Client: The target is a WXG100 family type VII secretion target from Verrucomicrobiota.

Target sequence: MSLAGQRSRIVGLTRELASHWERTRESWRDAQAQEFERKYLEEIHSGVSAAIAAMDQIDKQISKLRNDCG

Starting nanobody: QVQLQESGGGLVQAGGSLRLSCAASEHTRRFYYMGWFRQAPGKEREFVAAIFTSSGRTYYADSVKGRFTISRDNAKRTQYLQMSSLKPEDTAVYYCAAVKTFGLLFLSEGYDYWGQGTQVTVSS

The two are predicted to dock like this:
Amino acid sequence: MSLAGQRSRIVGLTRELASHWERTRESWRDAQAQEFERKYLEEIHSGVSAAIAAMDQIDKQISKLRNDCG
Amino acid sequence: QVQLQESGGGLVQAGGSLRLSCAASEHTRRFYYMGWFRQAPGKEREFVAAIFTSSGRTYYADSVKGRFTISRDNAKRTQYLQMSSLKPEDTAVYYCAAVKTFGLLFLSEGYDYWGQGTQVTVSS
Repeated sequence: MSLAGQRSRIVGLTRELASHWERTRESWRDAQAQEFERKYLEEIHSGVSAAIAAMDQIDKQISKLRNDCG
Repeated sequence: QVQLQESGGGLVQAGGSLRLSCAASEHTRRFYYMGWFRQAPGKEREFVAAIFTSSGRTYYADSVKGRFTISRDNAKRTQYLQMSSLKPEDTAVYYCAAVKTFGLLFLSEGYDYWGQGTQVTVSS
């Protein structure tokens, strides 16, 4: 599985999680749901986003190295 | 229908400051997070800054950290990007962006709504 393929899978899982949360919060709206969103989903968001950004940066460096060496 | 409109761009000398505004057609509490991206000629759109609307937590690209500040006003319909110590490499079209659901904070593909962009030009 390529790095681009793994990136695409993580993006897809993140969107799937977003869809499930959107449906869940229509019926779960108390203070615990709000705390869960703020404390945990925001952290997941930032962590996954940082990982994908790092994967993109690694891909750019590999592509640059290949072009410089070709 | 969500609408975002940037303003405040212009020509500024290196070392100067600008404040960009992004007016939204809805209260910003309706968004999960909002952000700013920029695109220089011949380059890909890159992440600049983001803010979670509920917690107020902020994130910045390394290239602007310490110089740019993202914020929201008390009315919650406008977000701002305060830019200080501007450099010629900050020259770009700056875009305001937002999303109502879970997405990818640092990546343009993680945002659903976009403004038209405002040009910032920093002369040396």

Consultant: The structures and binding outcomes discussed here come from computational prediction, not from measurement.

Client: Numbering each chain sequentially, what does F102→Y in the nanobody's CDR3 do?

Consultant: It is expected to enhance affinity. F102 lies against target T14, L17, A18, L41, I44 and H45. Tyrosine keeps L41 and H45, leaves the others and reaches E42, so its hydroxyl may favor more polar surroundings. This mutant becomes the parent.

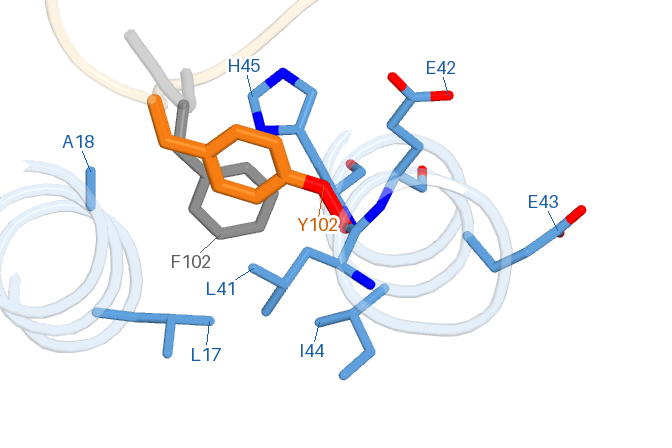
F102→Y near target L41, E42 and H45, with the old side chain gray, the new one orange and target residues blue. Throughout, dashed lines are the polar contacts of just the one model drawn; the description keeps to bonds found in a majority of the models.

Client: What about K100→R/S108→G, also in CDR3?

Consultant: That mutant is predicted to bind much more tightly. Neither original residue has a steady target contact. R100 only grazes target E22 and G108 makes no lasting contact, though binder Y32 now rests against E22. The loop may settle differently, but neither substitution can be credited alone. Both carry forward into the new parent.

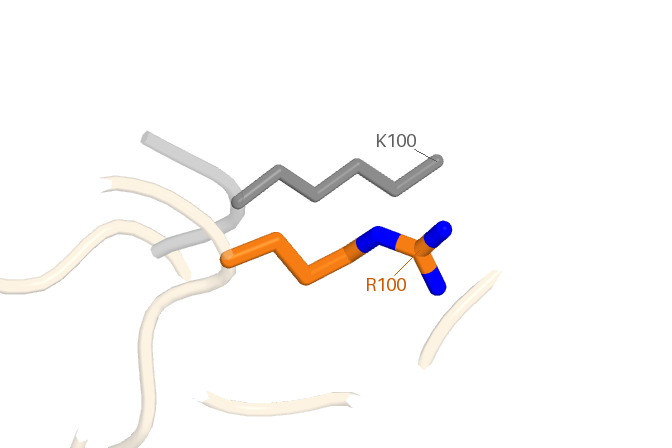
K100→R, with no target residue close enough to be drawn.

Client: And L107→T in the same loop?

Consultant: It is predicted to be neutral, so the parent stays. Leucine covers target I52 and A53, whereas the smaller threonine just brushes R7. That hydrophobic contact seems dispensable.

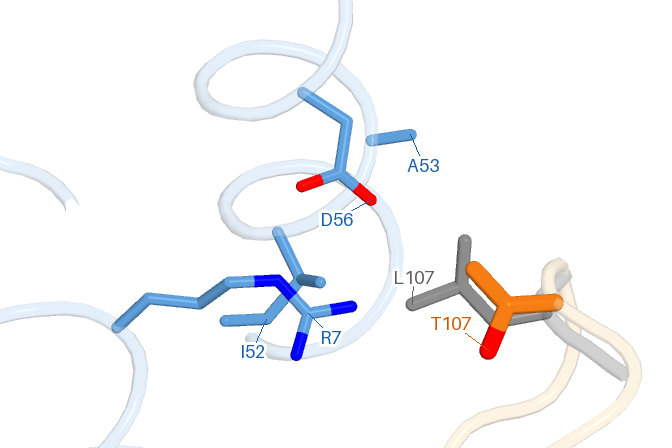
L107→T near target R7, I52 and A53.

Client: How does L104→S in CDR3 fare?

Consultant: It is expected to reduce affinity sharply. Leucine sits against target V11 and S49, while the serine mutant has no reliably predicted binding mode. A small polar group probably cannot replace that nonpolar bulk.

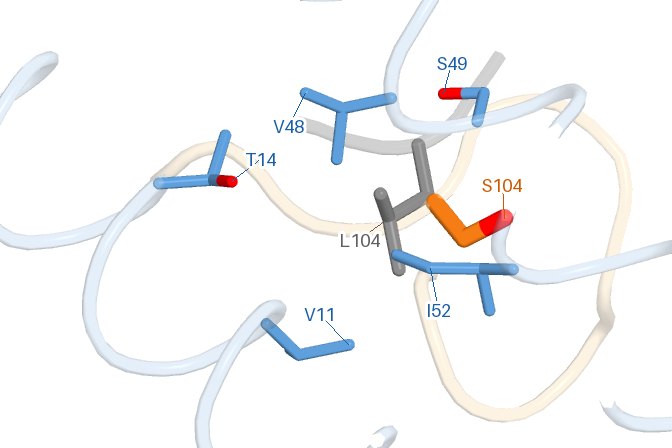
L104→S near target V11, V48, S49 and I52.

Client: What if R57→K in CDR2 is combined with L104→P?

Consultant: The prediction is much weaker binding. R57 forms salt bridges with target E42 and E43, and lysine keeps only E43. Proline retains S49 but loses V11, and binder Y102 leaves target L41. Either substitution could be responsible.

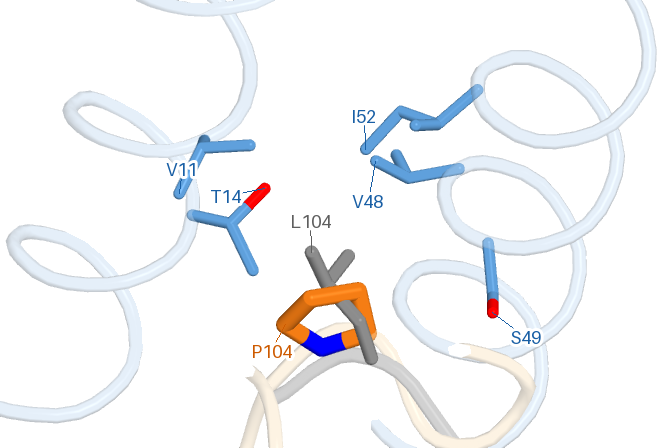
L104→P near target V11, V48, S49 and I52.

Client: What happens with F52→Y in CDR2?

Consultant: It is predicted to be strongly deleterious. Tyrosine keeps phenylalanine's contact with target E42 and adds packing and a hydrogen bond to H45, which binder Y33 also reaches. However, binder Y102 loses E42 and binder L107 loses A53. The new bond may come at the expense of CDR3's fit.

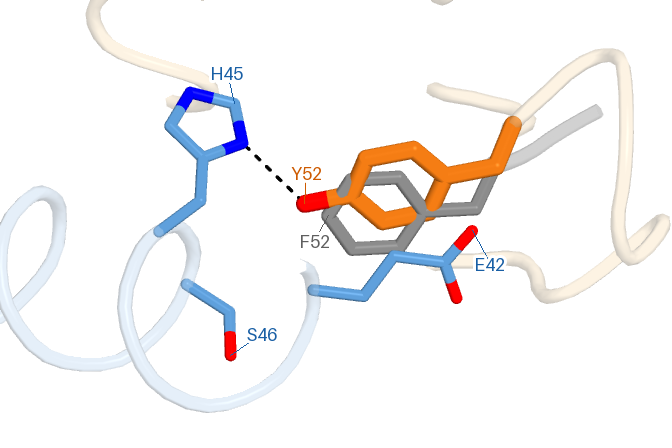
F52→Y near target E42, H45 and S46.

Client: And Y32→M in CDR1?

Consultant: A large drop in affinity is expected. Y32 lies against target W21, E22 and R25, hydrogen bonding to the latter two. With methionine, the complex cannot be modelled with confidence, perhaps because this side chain offers those charged residues no good polar partner.

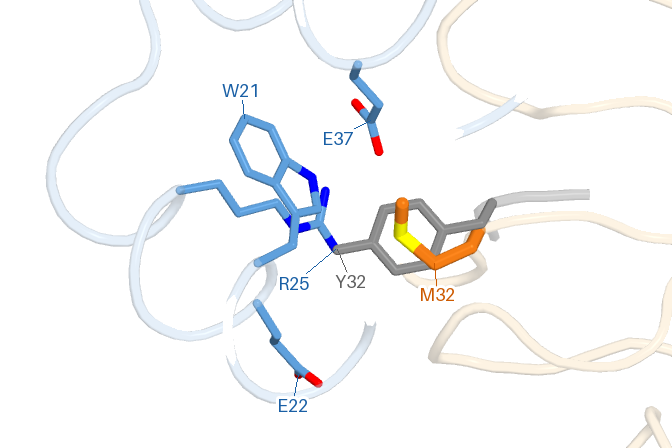
Y32→M near target W21, E22 and R25.

Client: What does the reversion Y102→F do in this parent?

Consultant: It is predicted to bind far more weakly. Here Y102 nestles among target W21, E37, L41, E42 and H45 and hydrogen bonds to E37. Phenylalanine moves over to V11, T14, R15 and A18, while binder Y32 loses W21 and E22. The hydroxyl appears to hold the ring in place.

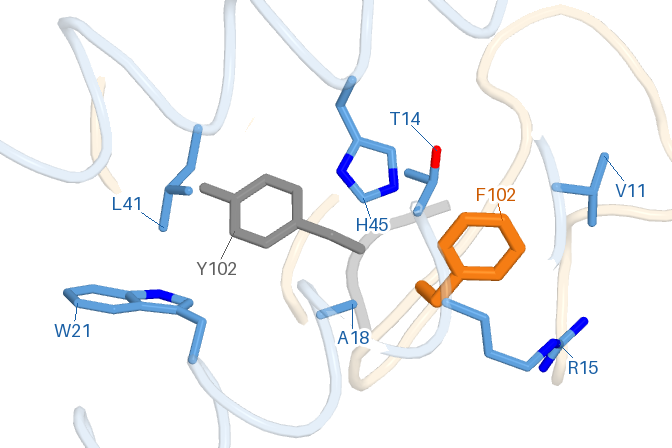
Y102→F near target V11, T14, R15, A18, W21, L41 and H45.

Client: How about L107→F?

Consultant: This is expected to reduce affinity greatly. Phenylalanine touches target I52 and A53 just as leucine does, so local contacts don't explain it. Elsewhere, binder Y32 gains target E37, and framework E44 loses its salt bridge to target K60. The larger ring may shift the whole nanobody.

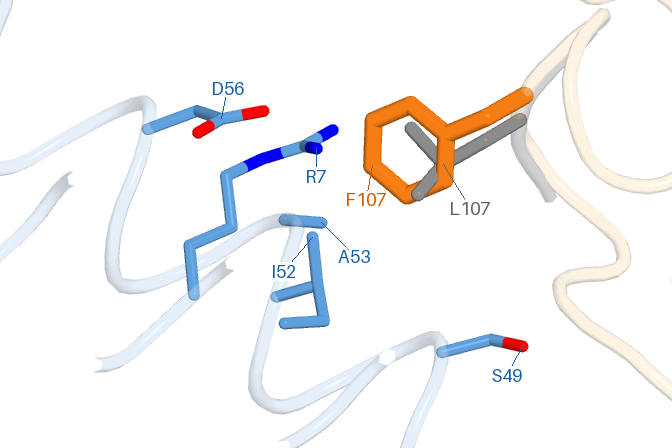
L107→F near target I52, A53 and D56.

Client: And F106→L/E109→D in CDR3?

Consultant: The pair is predicted to be highly deleterious. In the parent, F106 covers target S49 and A50, and E109 forms a salt bridge with R7. The mutant yields no dependable docking arrangement. Losing the ring or shortening the acid could each matter, and their effects can't be separated.

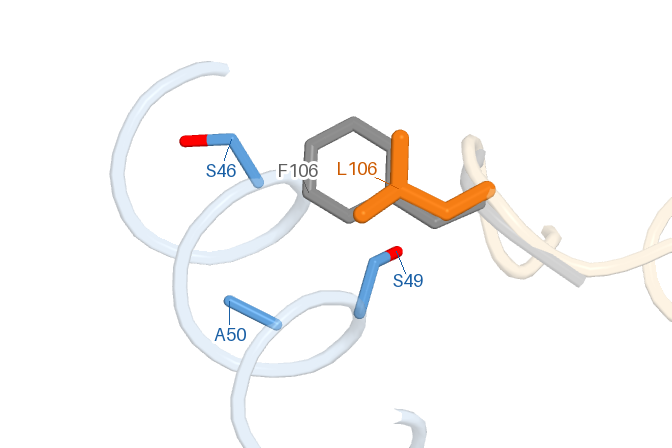
F106→L near target S46, S49 and A50.

Client: What about S55→N in CDR2 with L107→Y?

Consultant: Much weaker binding is predicted. S55 touches target R38 and hydrogen bonds to E42 through both backbone and side chain, while L107 meets I52 and A53. The mutant's placement is uncertain. An aromatic at 107 may be poorly tolerated, as phenylalanine suggests, but asparagine could also contribute.

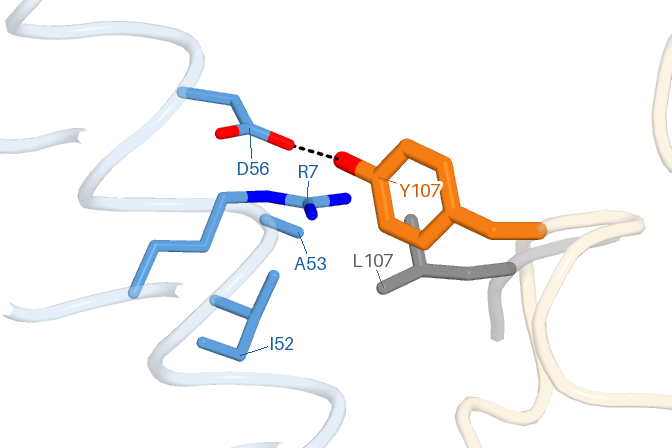
L107→Y near target I52, A53 and D56.

Client: What does Y102→I give?

Consultant: It is expected to reduce affinity steeply, and no trustworthy complex emerges. Isoleucine has neither the flat ring that meets target W21, L41 and H45 nor the hydroxyl that bonds to E37.

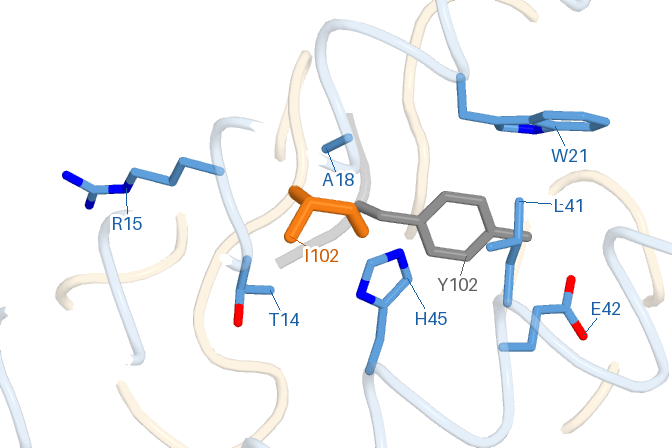
Y102→I near target W21, L41, E42 and H45.

Client: And Y102→L?

Consultant: This mutant is also predicted to bind far more weakly, again without a reliable binding mode. Leucine branches differently but cannot bond to target E37 either, so hydrophobicity alone seems insufficient.

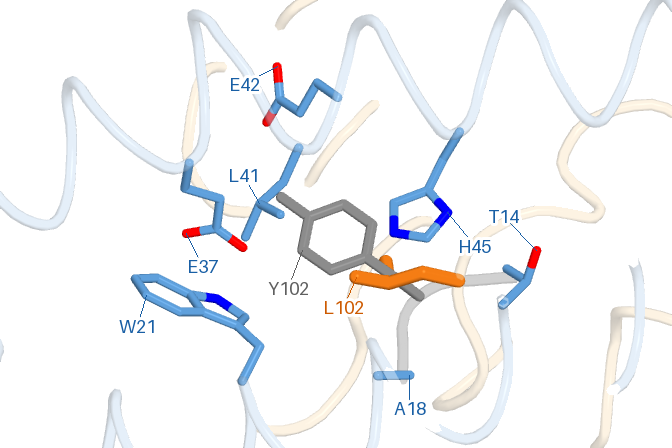
Y102→L near target W21, E37, L41 and H45.

Client: How does F52→N/Y102→S fare?

Consultant: It is predicted to be very deleterious. N52 trades packing on target E42 for a hydrogen bond. S102 touches and bonds to H45 but gives up tyrosine's other contacts, and binder Y32 shifts from target W21 and E22 to E37. New hydrogen bonds apparently don't repay the lost rings, though the blame can't be divided.

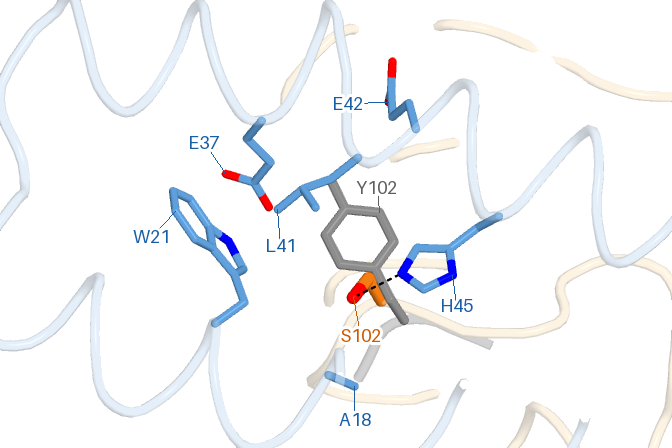
Y102→S near target W21, E37, L41 and H45.

Client: What about G103→Y in CDR3?

Consultant: A large loss of affinity is expected. Glycine's backbone hydrogen bonds to target H45, whereas tyrosine loses that bond and merely skims T14, H45 and S49. The loop probably needs glycine's small size or flexibility to approach the helix.

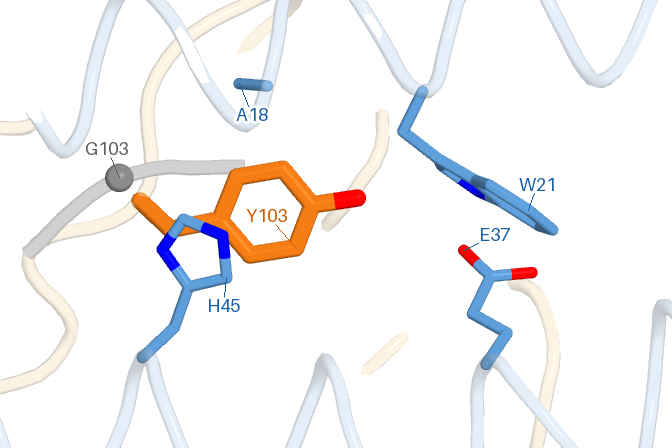
G103→Y near target A18, W21, E37 and H45.

Client: And Y32→R?

Consultant: It is predicted to bind more tightly. Arginine gives up tyrosine's contact with target W21 and replaces its hydrogen bonding with a salt bridge to E22. It still lies against R25, despite their like charges. Binder S54 also gains contact with target E37, and the F106 backbone bonds to S49. The charge pairing plausibly outweighs the repulsion, and this mutant becomes the parent.

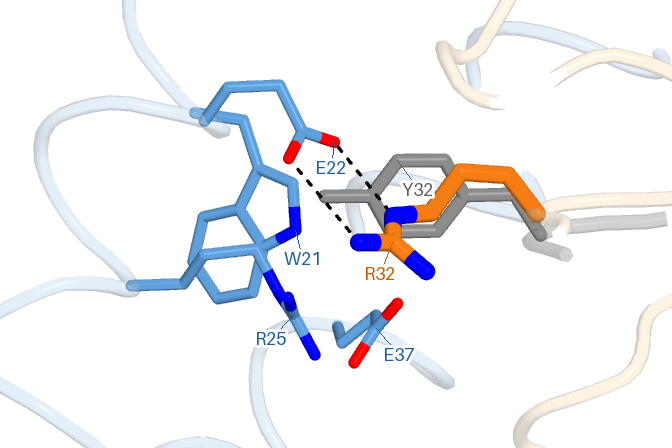
Y32→R near target W21, E22 and R25.

Client: Which design is best overall?

Consultant: The one carrying Y32→R/K100→R/F102→Y/S108→G. It has a confidently modelled interface and is predicted to bind much more tightly than the starting nanobody.

Final sequence: QVQLQESGGGLVQAGGSLRLSCAASEHTRRFRYMGWFRQAPGKEREFVAAIFTSSGRTYYADSVKGRFTISRDNAKRTQYLQMSSLKPEDTAVYYCAAVRTYGLLFLGEGYDYWGQGTQVTVSS

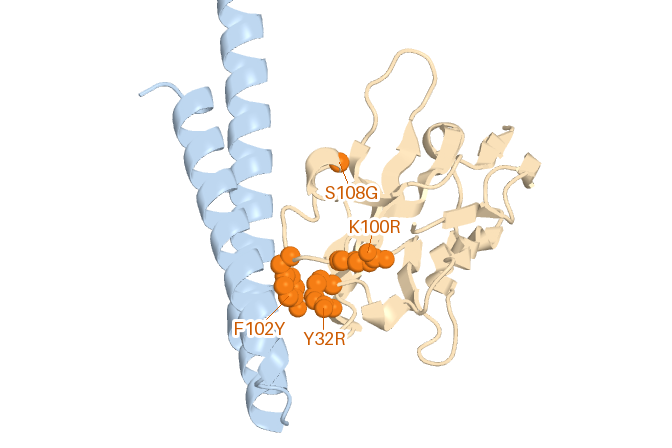
The final complex, with the target pale blue, the binder pale orange and side chains that differ from the start as orange spheres.

Client: So what does this target want from a binder?

Consultant: The predictions favor a CDR3 laid against the target's helices, with tyrosine at 102 contacting W21, L41 and H45 and bonding to E37. They favor glycine at 103 and leucine at 104, which ends up against target V48, S49 and I52. Binder L105 and F106 add backbone bonds to S49. R100 and G108 are favored as a pair, with little direct contact.

Around that core, the modelled interface pairs charges: binder R32 with target E22, R57 with E43, E109 with R7 and E44 with K60. Binder F52 and S55 engage target E42, although the evidence for keeping S55, R57, F106 and E109 comes from paired substitutions.

The predictions disfavor phenylalanine or aliphatic residues at 102, bulk at 103, serine at 104, methionine at 32 and tyrosine at 52. Position 107 accepts leucine or threonine, but aromatics look best avoided. An added hydrogen bond is not enough if neighboring contacts are lost with it.